Mutating a nanobody against Clostridium PAI 1

A glutamate stood out at the binding site, a charged side chain on a helix otherwise rich in hydrophobic ones. It belonged to the target, protease synthase and sporulation negative regulatory protein PAI 1 from Clostridium, and the binder was a 116-residue nanobody (VHH).

Target sequence: MKVALKKCTLNDLFTLKELSIINYVDTYGQDNTPVNMAKYIDKSFSVEKLSREIINENSGVYFMYIDDMLGGYVKLNKYKAQKDIKNPRSMEIEKIYILKDYQGKDIVEEFIEQVIKVARNDSKEFIWLGICERNDREISFYERNGFKEIGKHSFKVGEKLETKFIMHKYIK

Starting nanobody: QLQLVESGGGLVQAGGSMRLSCAASGTYNFSSMGWHRQAPGKQRELVAKIIRGAPLYDDSVKGRFTISRDNTKNTVYLQMNSLKVEDTAVYYCAAIPIRNLYPVYWGQGTQVTVSS

The predicted pose of the binder on its target:
Amino acid sequence: MKVALKKCTLNDLFTLKELSIINYVDTYGQDNTPVNMAKYIDKSFSVEKLSREIINENSGVYFMYIDDMLGGYVKLNKYKAQKDIKNPRSMEIEKIYILKDYQGKDIVEEFIEQVIKVARNDSKEFIWLGICERNDREISFYERNGFKEIGKHSFKVGEKLETKFIMHKYIK
Amino acid sequence: QLQLVESGGGLVQAGGSMRLSCAASGTYNFSSMGWHRQAPGKQRELVAKIIRGAPLYDDSVKGRFTISRDNTKNTVYLQMNSLKVEDTAVYYCAAIPIRNLYPVYWGQGTQVTVSS
């Protein structure tokens, strides 16, 4: 499978919103009521919020095309838009959404290679992401792909304490 | 050639009910189908749509309107209850294809008029 990234602009706003809703419904639709889903969508995927993400000069939202079909998107952050690491030579993978129909090892490996190309073109030396500590399968996957744990952060989701591992890969 | 054909519009008294239908010709696969409306002098706005089987509603119609889709007939329905004068508009069927989520295909529109 061939993966390509295309940077979103404001002209892509409504396509990005539609894709975000599809990913949300595919991921959480069986565990949520229509009312709860509508509330989340109104809050999380508003035109105002998505517009701000698209125009942020220290962020990039990229459509992910898989064999020329729109299959997901990724959000990449640099400089002060990065959440945990603020190194000027690093790039954060903040969000990865791959449509249910395309989820598999081969897609994610090719996706990582395309993200590395974007980061190298922006003169970055590291890419990094946070992974929930309970997601052993994903952690093992990224370890096999040259990522290493370099720290962890704990944060609250409602009243629950969650921990994510910070994993990075040298790409120079 | 793809066509979206709306039916079911007309005149109804406030507090009444009406059902709109929109059938897509051909064998297209759509990621979403739904309804928008445009009142005189206003922009076209989303009313309701179904995406991956999940219904989504504008706040102004929640609890009053119900959207449903018959996948075997490529048809979407809008059941409108407790109609208000401010629901008066031209209602347009919209469908978005699975591939690239673009373009939006539109029907010709059907007039819904709610009298007091």

All structures and binding outcomes here were predictions, with no experimental measurements behind them. Residues are numbered sequentially along each chain, not by an antibody scheme, and belong to the nanobody unless marked as the target's.

The glutamate, target E18, formed a hydrogen bond with S32 in CDR1 and a salt bridge with K49 in CDR2. Other CDR2 residues covered target I21, I22, V25 and I41, while CDR3 reached target M69 and L70. This starting nanobody was the first working design, the parent against which mutations were compared.

Round 1. A54→S + L56→V, both in CDR2, were predicted to impair binding severely. A54 had rested on target V25 and L56 on target I41, and the variant could not be placed reliably. Added polarity or shorter reach may have weakened these hydrophobic contacts.

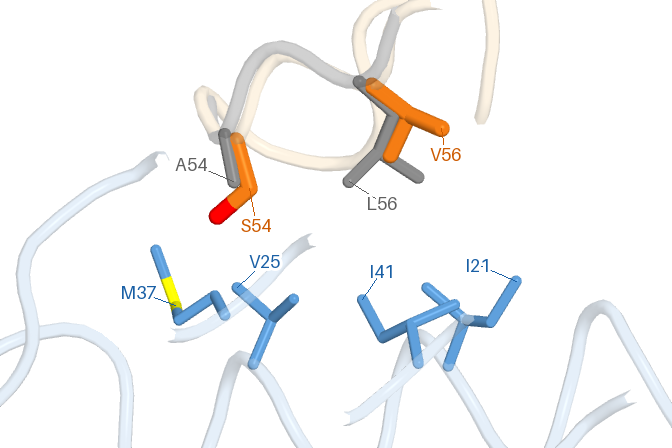
A54→S + L56→V overlaid on the earlier pose near target V25 and I41, with old side chains gray, new ones orange and target residues blue. The close-ups each come from a single predicted structure, whose polar contacts are dashed; the discussion ignores those that don't recur across predictions.

Round 2. R52→L in CDR2 underperformed badly in silico. The arginine had lain across target I22 and V25 and formed salt bridges with target D26 and D101. Leucine cannot pair with those acids, which perhaps mattered in this background, but no dependable pose showed what it did instead.

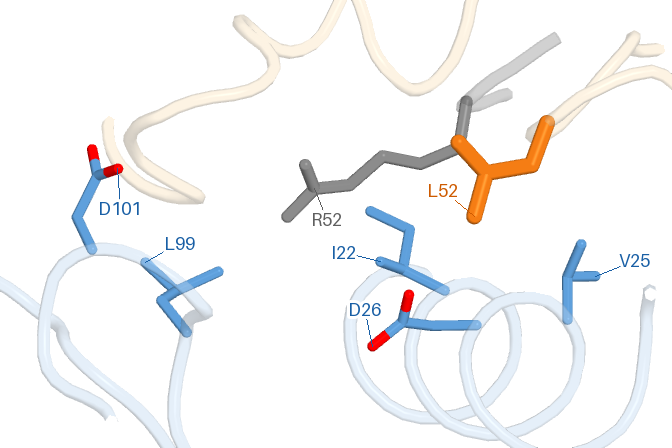
R52→L beside target I22, V25, D26 and D101.

Round 3. I51→A + N100→H were predicted to be very harmful. In CDR2, I51 had nestled against target E18, I21 and I22, while N100 in CDR3 had hydrogen-bonded to the backbone of target L70. Alanine could have left a cavity, though the new pose was uncertain and histidine might also have contributed.

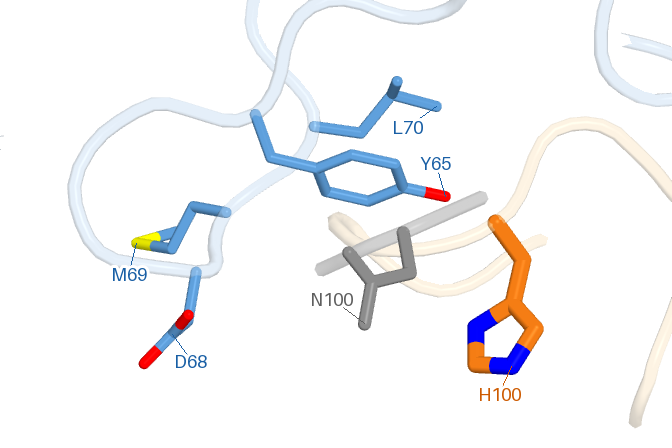
N100→H overlaid on the earlier pose near target M69 and L70.

Round 4. With I51→E + R99→G, binding was predicted to be greatly impaired. No clear pose emerged. Glutamate would plausibly have been repelled by target E18, and glycine removed the CDR3 side chain that had leaned on target M69.

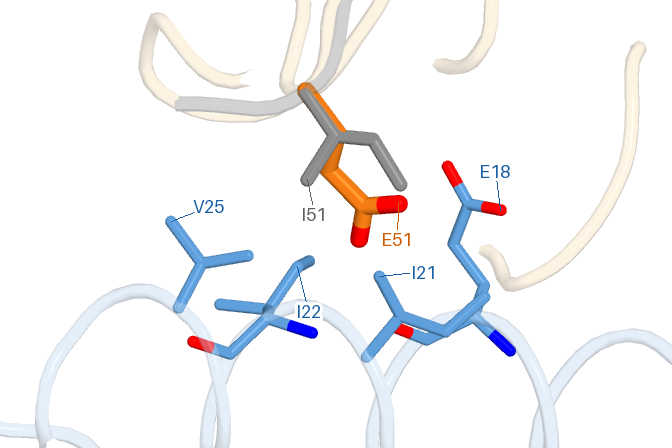
I51→E overlaid on the earlier pose near target E18, I21 and I22.

Round 5. S31→W + L56→F underperformed in silico. S31 in CDR1 had only grazed target E18 and I22, whereas L56 had met target I41. Either aromatic ring might have crowded the interface, but the modelled complex was too uncertain to tell.

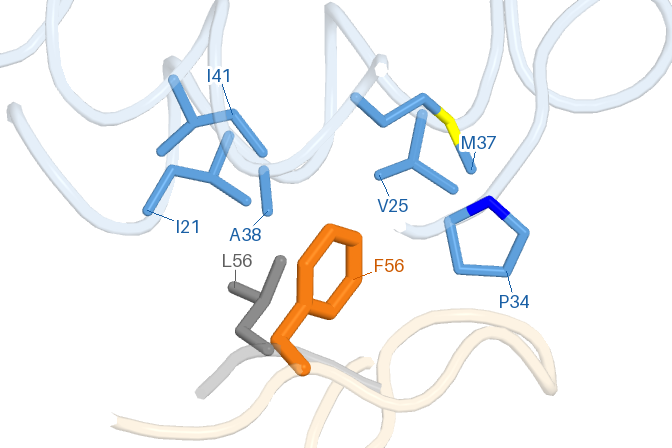
L56→F near target M37, A38 and I41.

Round 6. Y102→E in CDR3 was predicted to be harmful. The tyrosine had made no lasting contact with the target and the variant lacked a reliable pose, so contacts did not explain the result.

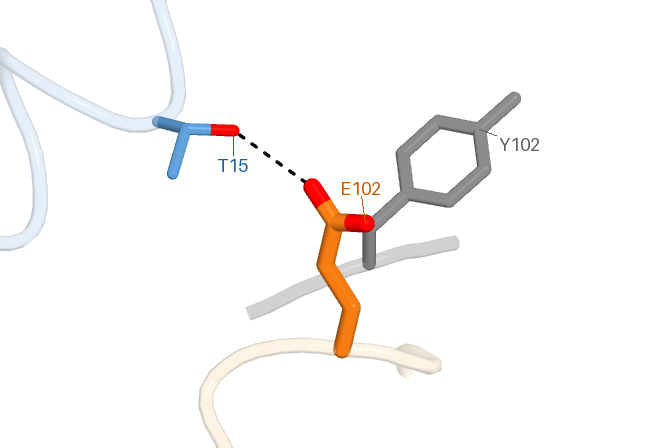
Y102→E beside target T15.

Round 7. I51→K + A54→I underperformed by a wide margin in silico. Lysine might seem a partner for target E18, but it also brought charge to a position that had covered target I21 and I22. With no trustworthy pose, its effect could not be separated from that of the larger side chain at 54.

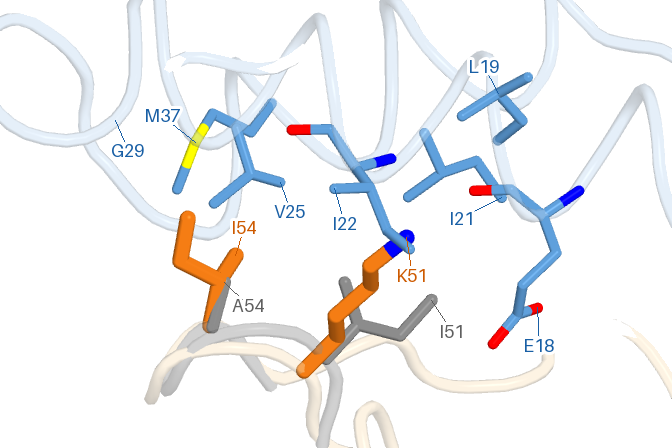
I51→K + A54→I overlaid on the earlier pose near target E18, I22, V25 and M37.

Round 8. R52→K + L56→F were predicted to impair binding sharply. Lysine kept the charge that had paired with target D26 and D101, but lacked arginine's broad hydrogen-bonding tip. Phenylalanine could equally have fitted poorly near target I41, and the new contacts were unresolved.

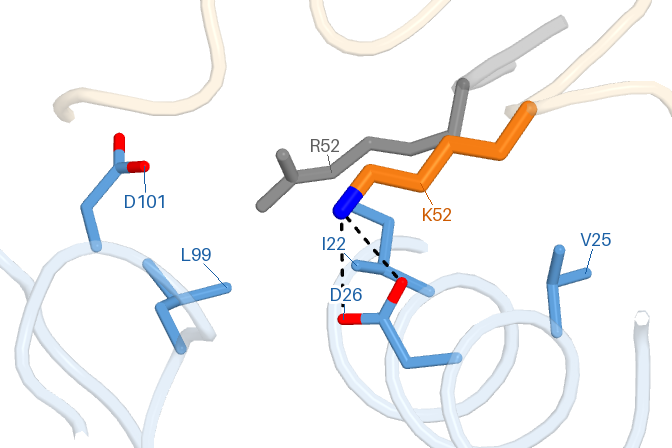
R52→K near target D26 and D101.

Round 9. I51→V + I96→F were predicted to be harmful. Both isoleucines, the latter in CDR3, had touched target E18. Shrinking one and enlarging the other may have spoiled that fit, although no firm pose confirmed it.

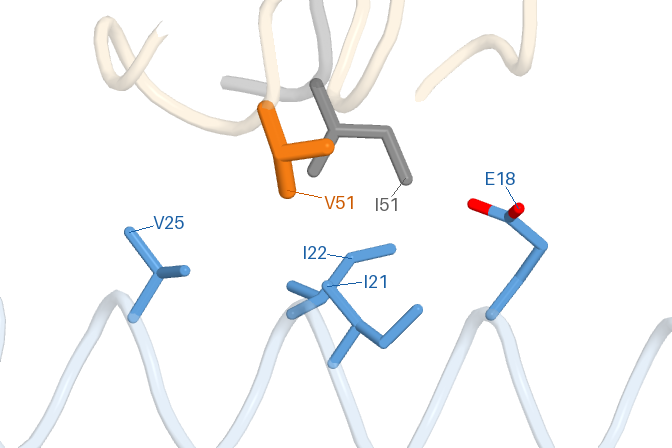
I51→V beside target E18, I21 and I22.

Round 10. I96→L alone underperformed in silico, leaving the starting nanobody as the working design. Leucine matches isoleucine in size but branches farther from the backbone. The variant's placement was uncertain, yet the result suggested that shape mattered against target E18.

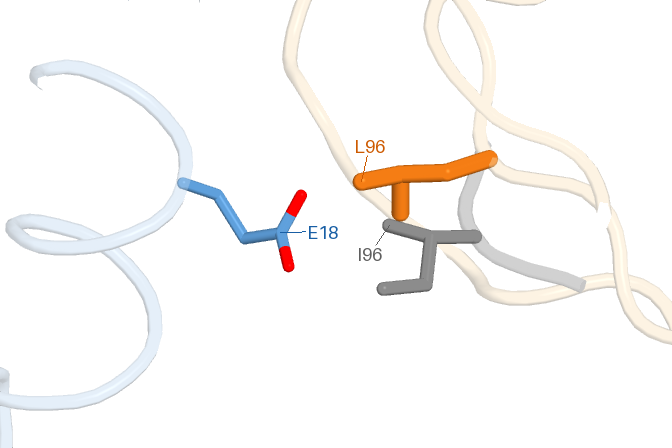
I96→L beside target E18.

Round 11. A54→V + Y102→E were predicted to improve binding, and both entered the working design. Valine kept alanine's contact with target V25 and extended to target M37 and A38. E102 hydrogen-bonded to target T15 but sat near the like charge of target D12, and N100 lost its bond to target L70. Because Y102→E alone had underperformed, valine made the difference, probably by filling hydrophobic space.

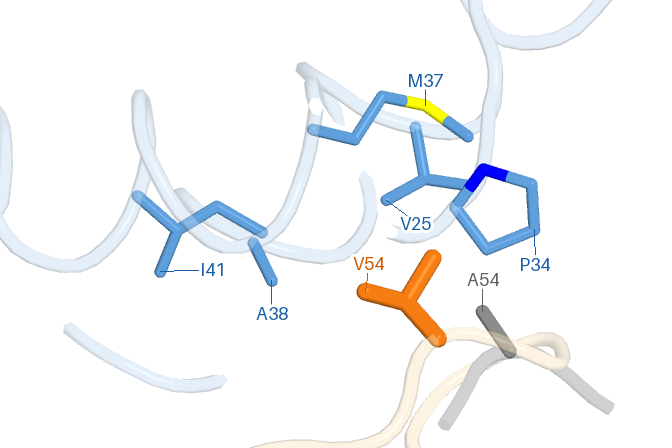
A54→V among target V25, M37 and A38.

Round 12. P97→L in CDR3 was predicted to be helpful and was carried forward. Neither residue touched the target steadily. However, N100 regained its bond to target L70, L101 reached target L99, and a backbone hydrogen bond linked R99 with target Y102. Removing proline's constraint may have let the loop settle differently.

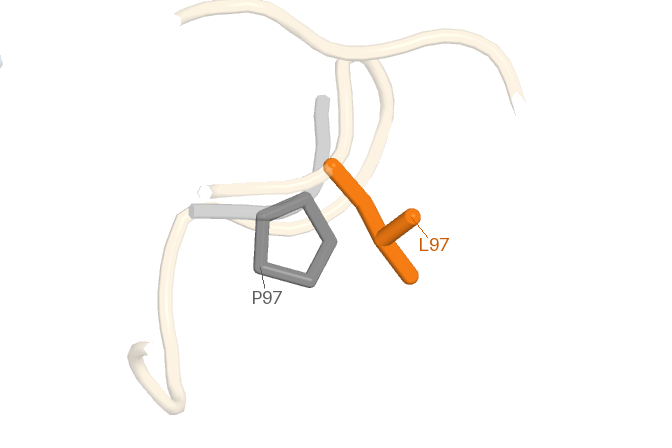
P97→L, with no target residue near enough to draw.

Round 13. S32→N underperformed the working design in silico. Asparagine still hydrogen-bonded to target E18, but I96 lost contact with that glutamate, N100 with target L70, and L101 with target L99. The longer side chain may have preserved its own bond while displacing CDR3.

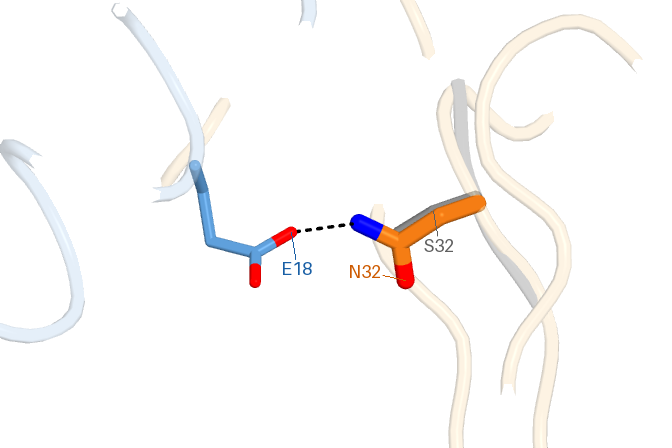
S32→N beside target E18.

Round 14. S32→Y was predicted to be very harmful. The ring lay against target E18 without the serine's hydrogen bond. I96 and N100 lost the same contacts as with asparagine, and E102 no longer packed against target Y65. Position 32 therefore seemed to need a small polar side chain.

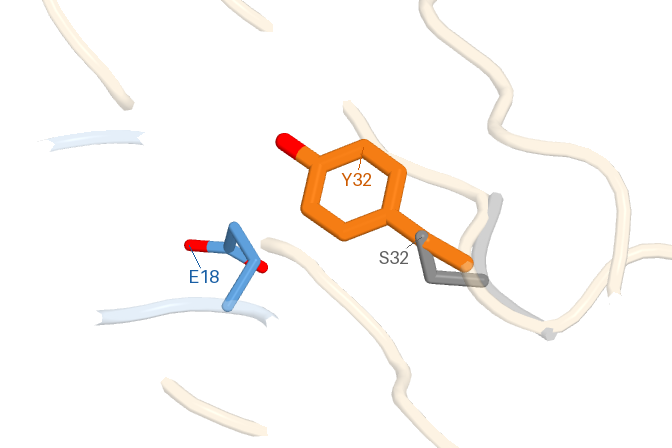
S32→Y beside target E18.

Round 15. S31→F + E102→V were predicted to impair binding greatly. Phenylalanine pressed against target I22 and L99, where serine had only brushed the former. Valine, however, merely skimmed target T15, giving up the hydrogen bond to target Y65 and the packing against target Y65 and L70 that E102 had acquired. R52 and R99 also lost contacts, and together these losses presumably outweighed the new packing.

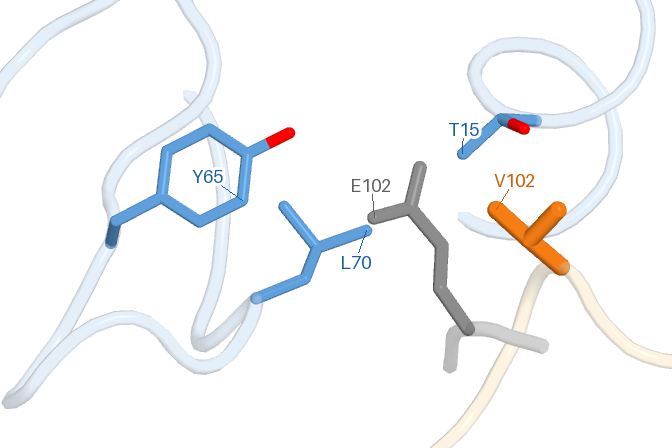
E102→V near target T15, Y65 and L70.

Round 16. I51→V + R52→F underperformed heavily in silico. Valine offered less surface to target I21 and I22, and phenylalanine could not keep the salt bridge with target D26. Without a credible pose, the cause remained open.

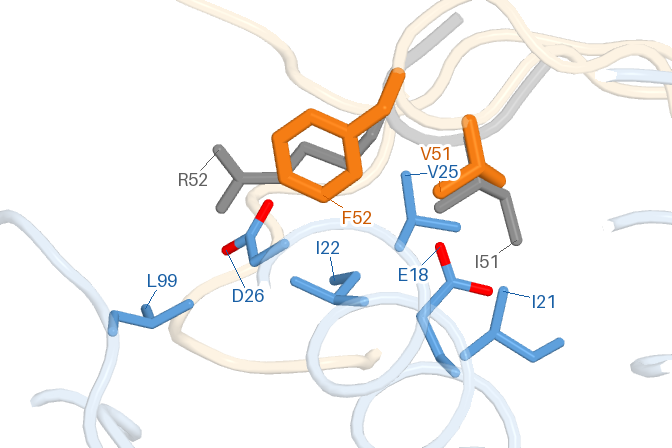
I51→V + R52→F overlaid on the earlier pose near target I21, I22, V25 and D26.

Round 17. R52→L + P103→R far outperformed the working design in silico, and both were kept. Leucine maintained the packing against target I22 and V25 without the salt bridge to target D26. In CDR3, R103 made no steady contact, like the proline before it. S31 gained a hydrogen bond to target E18, while E102 again approached target D12. V54 parted from target V25, L56 from target I21, and R99 lost its bond to target Y102. These shifts did not readily explain so large a gain. Since R52→L had fared badly in round 2, its effect apparently depended on P103→R, the mutations already adopted, or both.

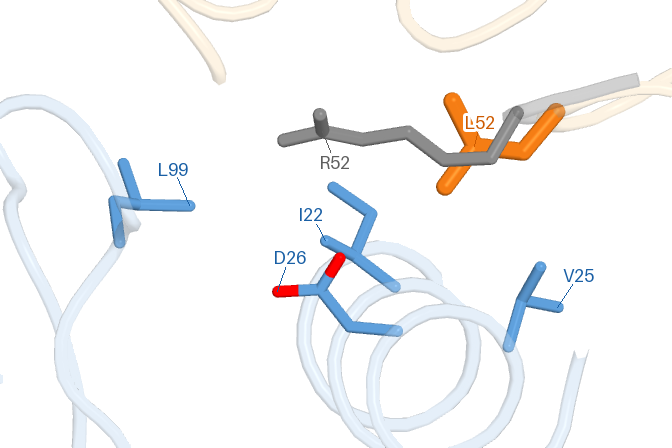
R52→L beside target I22, V25 and D26.

Round 18. L101→Y + E102→Y, both in CDR3, were predicted to be highly harmful. L101 had sat among target I22, L70 and L99, whereas its replacement found no stable contact, perhaps being too bulky. Y102 lay against target T15 instead of target Y65 and L70. Renewed contacts of I51 with target I22 and V54 with target V25 did not compensate.

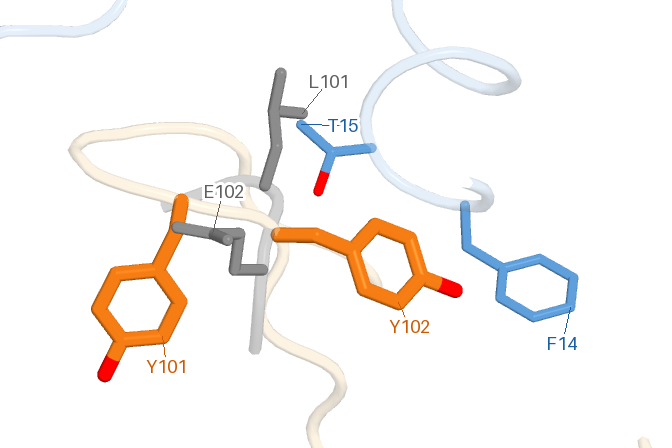
L101→Y + E102→Y near target F14 and T15, with the old binder overlaid on the new pose.

The best design came from round 17 and carried R52→L + A54→V + P97→L + Y102→E + P103→R. It far outperformed the starting nanobody in silico, and its interface was modelled with confidence.

Final nanobody: QLQLVESGGGLVQAGGSMRLSCAASGTYNFSSMGWHRQAPGKQRELVAKIILGVPLYDDSVKGRFTISRDNTKNTVYLQMNSLKVEDTAVYYCAAILIRNLERVYWGQGTQVTVSS

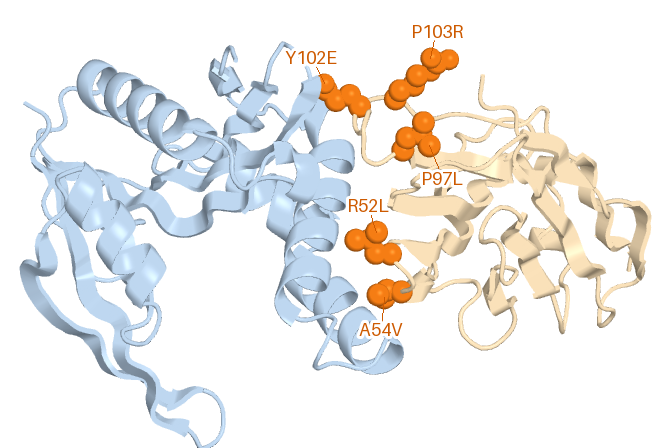
The final complex, with the target pale blue, the nanobody pale orange and side chains changed from the start as orange spheres.

The predictions favored a binder that surrounded target E18 with small hydrogen-bond donors at 31 and 32, a positive K49, and isoleucines at 51 and 96. They also favored medium-sized aliphatic side chains nearby: L52 on target I22 and V25, V54 on target M37 and A38, L56 on target A38 and I41, and L101 among target I22, L70 and L99. Charged residues completed the interface, with framework K62 pairing with target D42, R99 with target D101, and E102 hydrogen-bonding to target Y65.

The predictions disfavored enlarging S32 or reshaping I96. Every variant that replaced I51 or introduced an aromatic ring also underperformed, although most carried a second mutation. L52 and E102 were favored only in combination with other changes, so the predictions supported keeping them together with V54 and the non-contacting L97 and R103.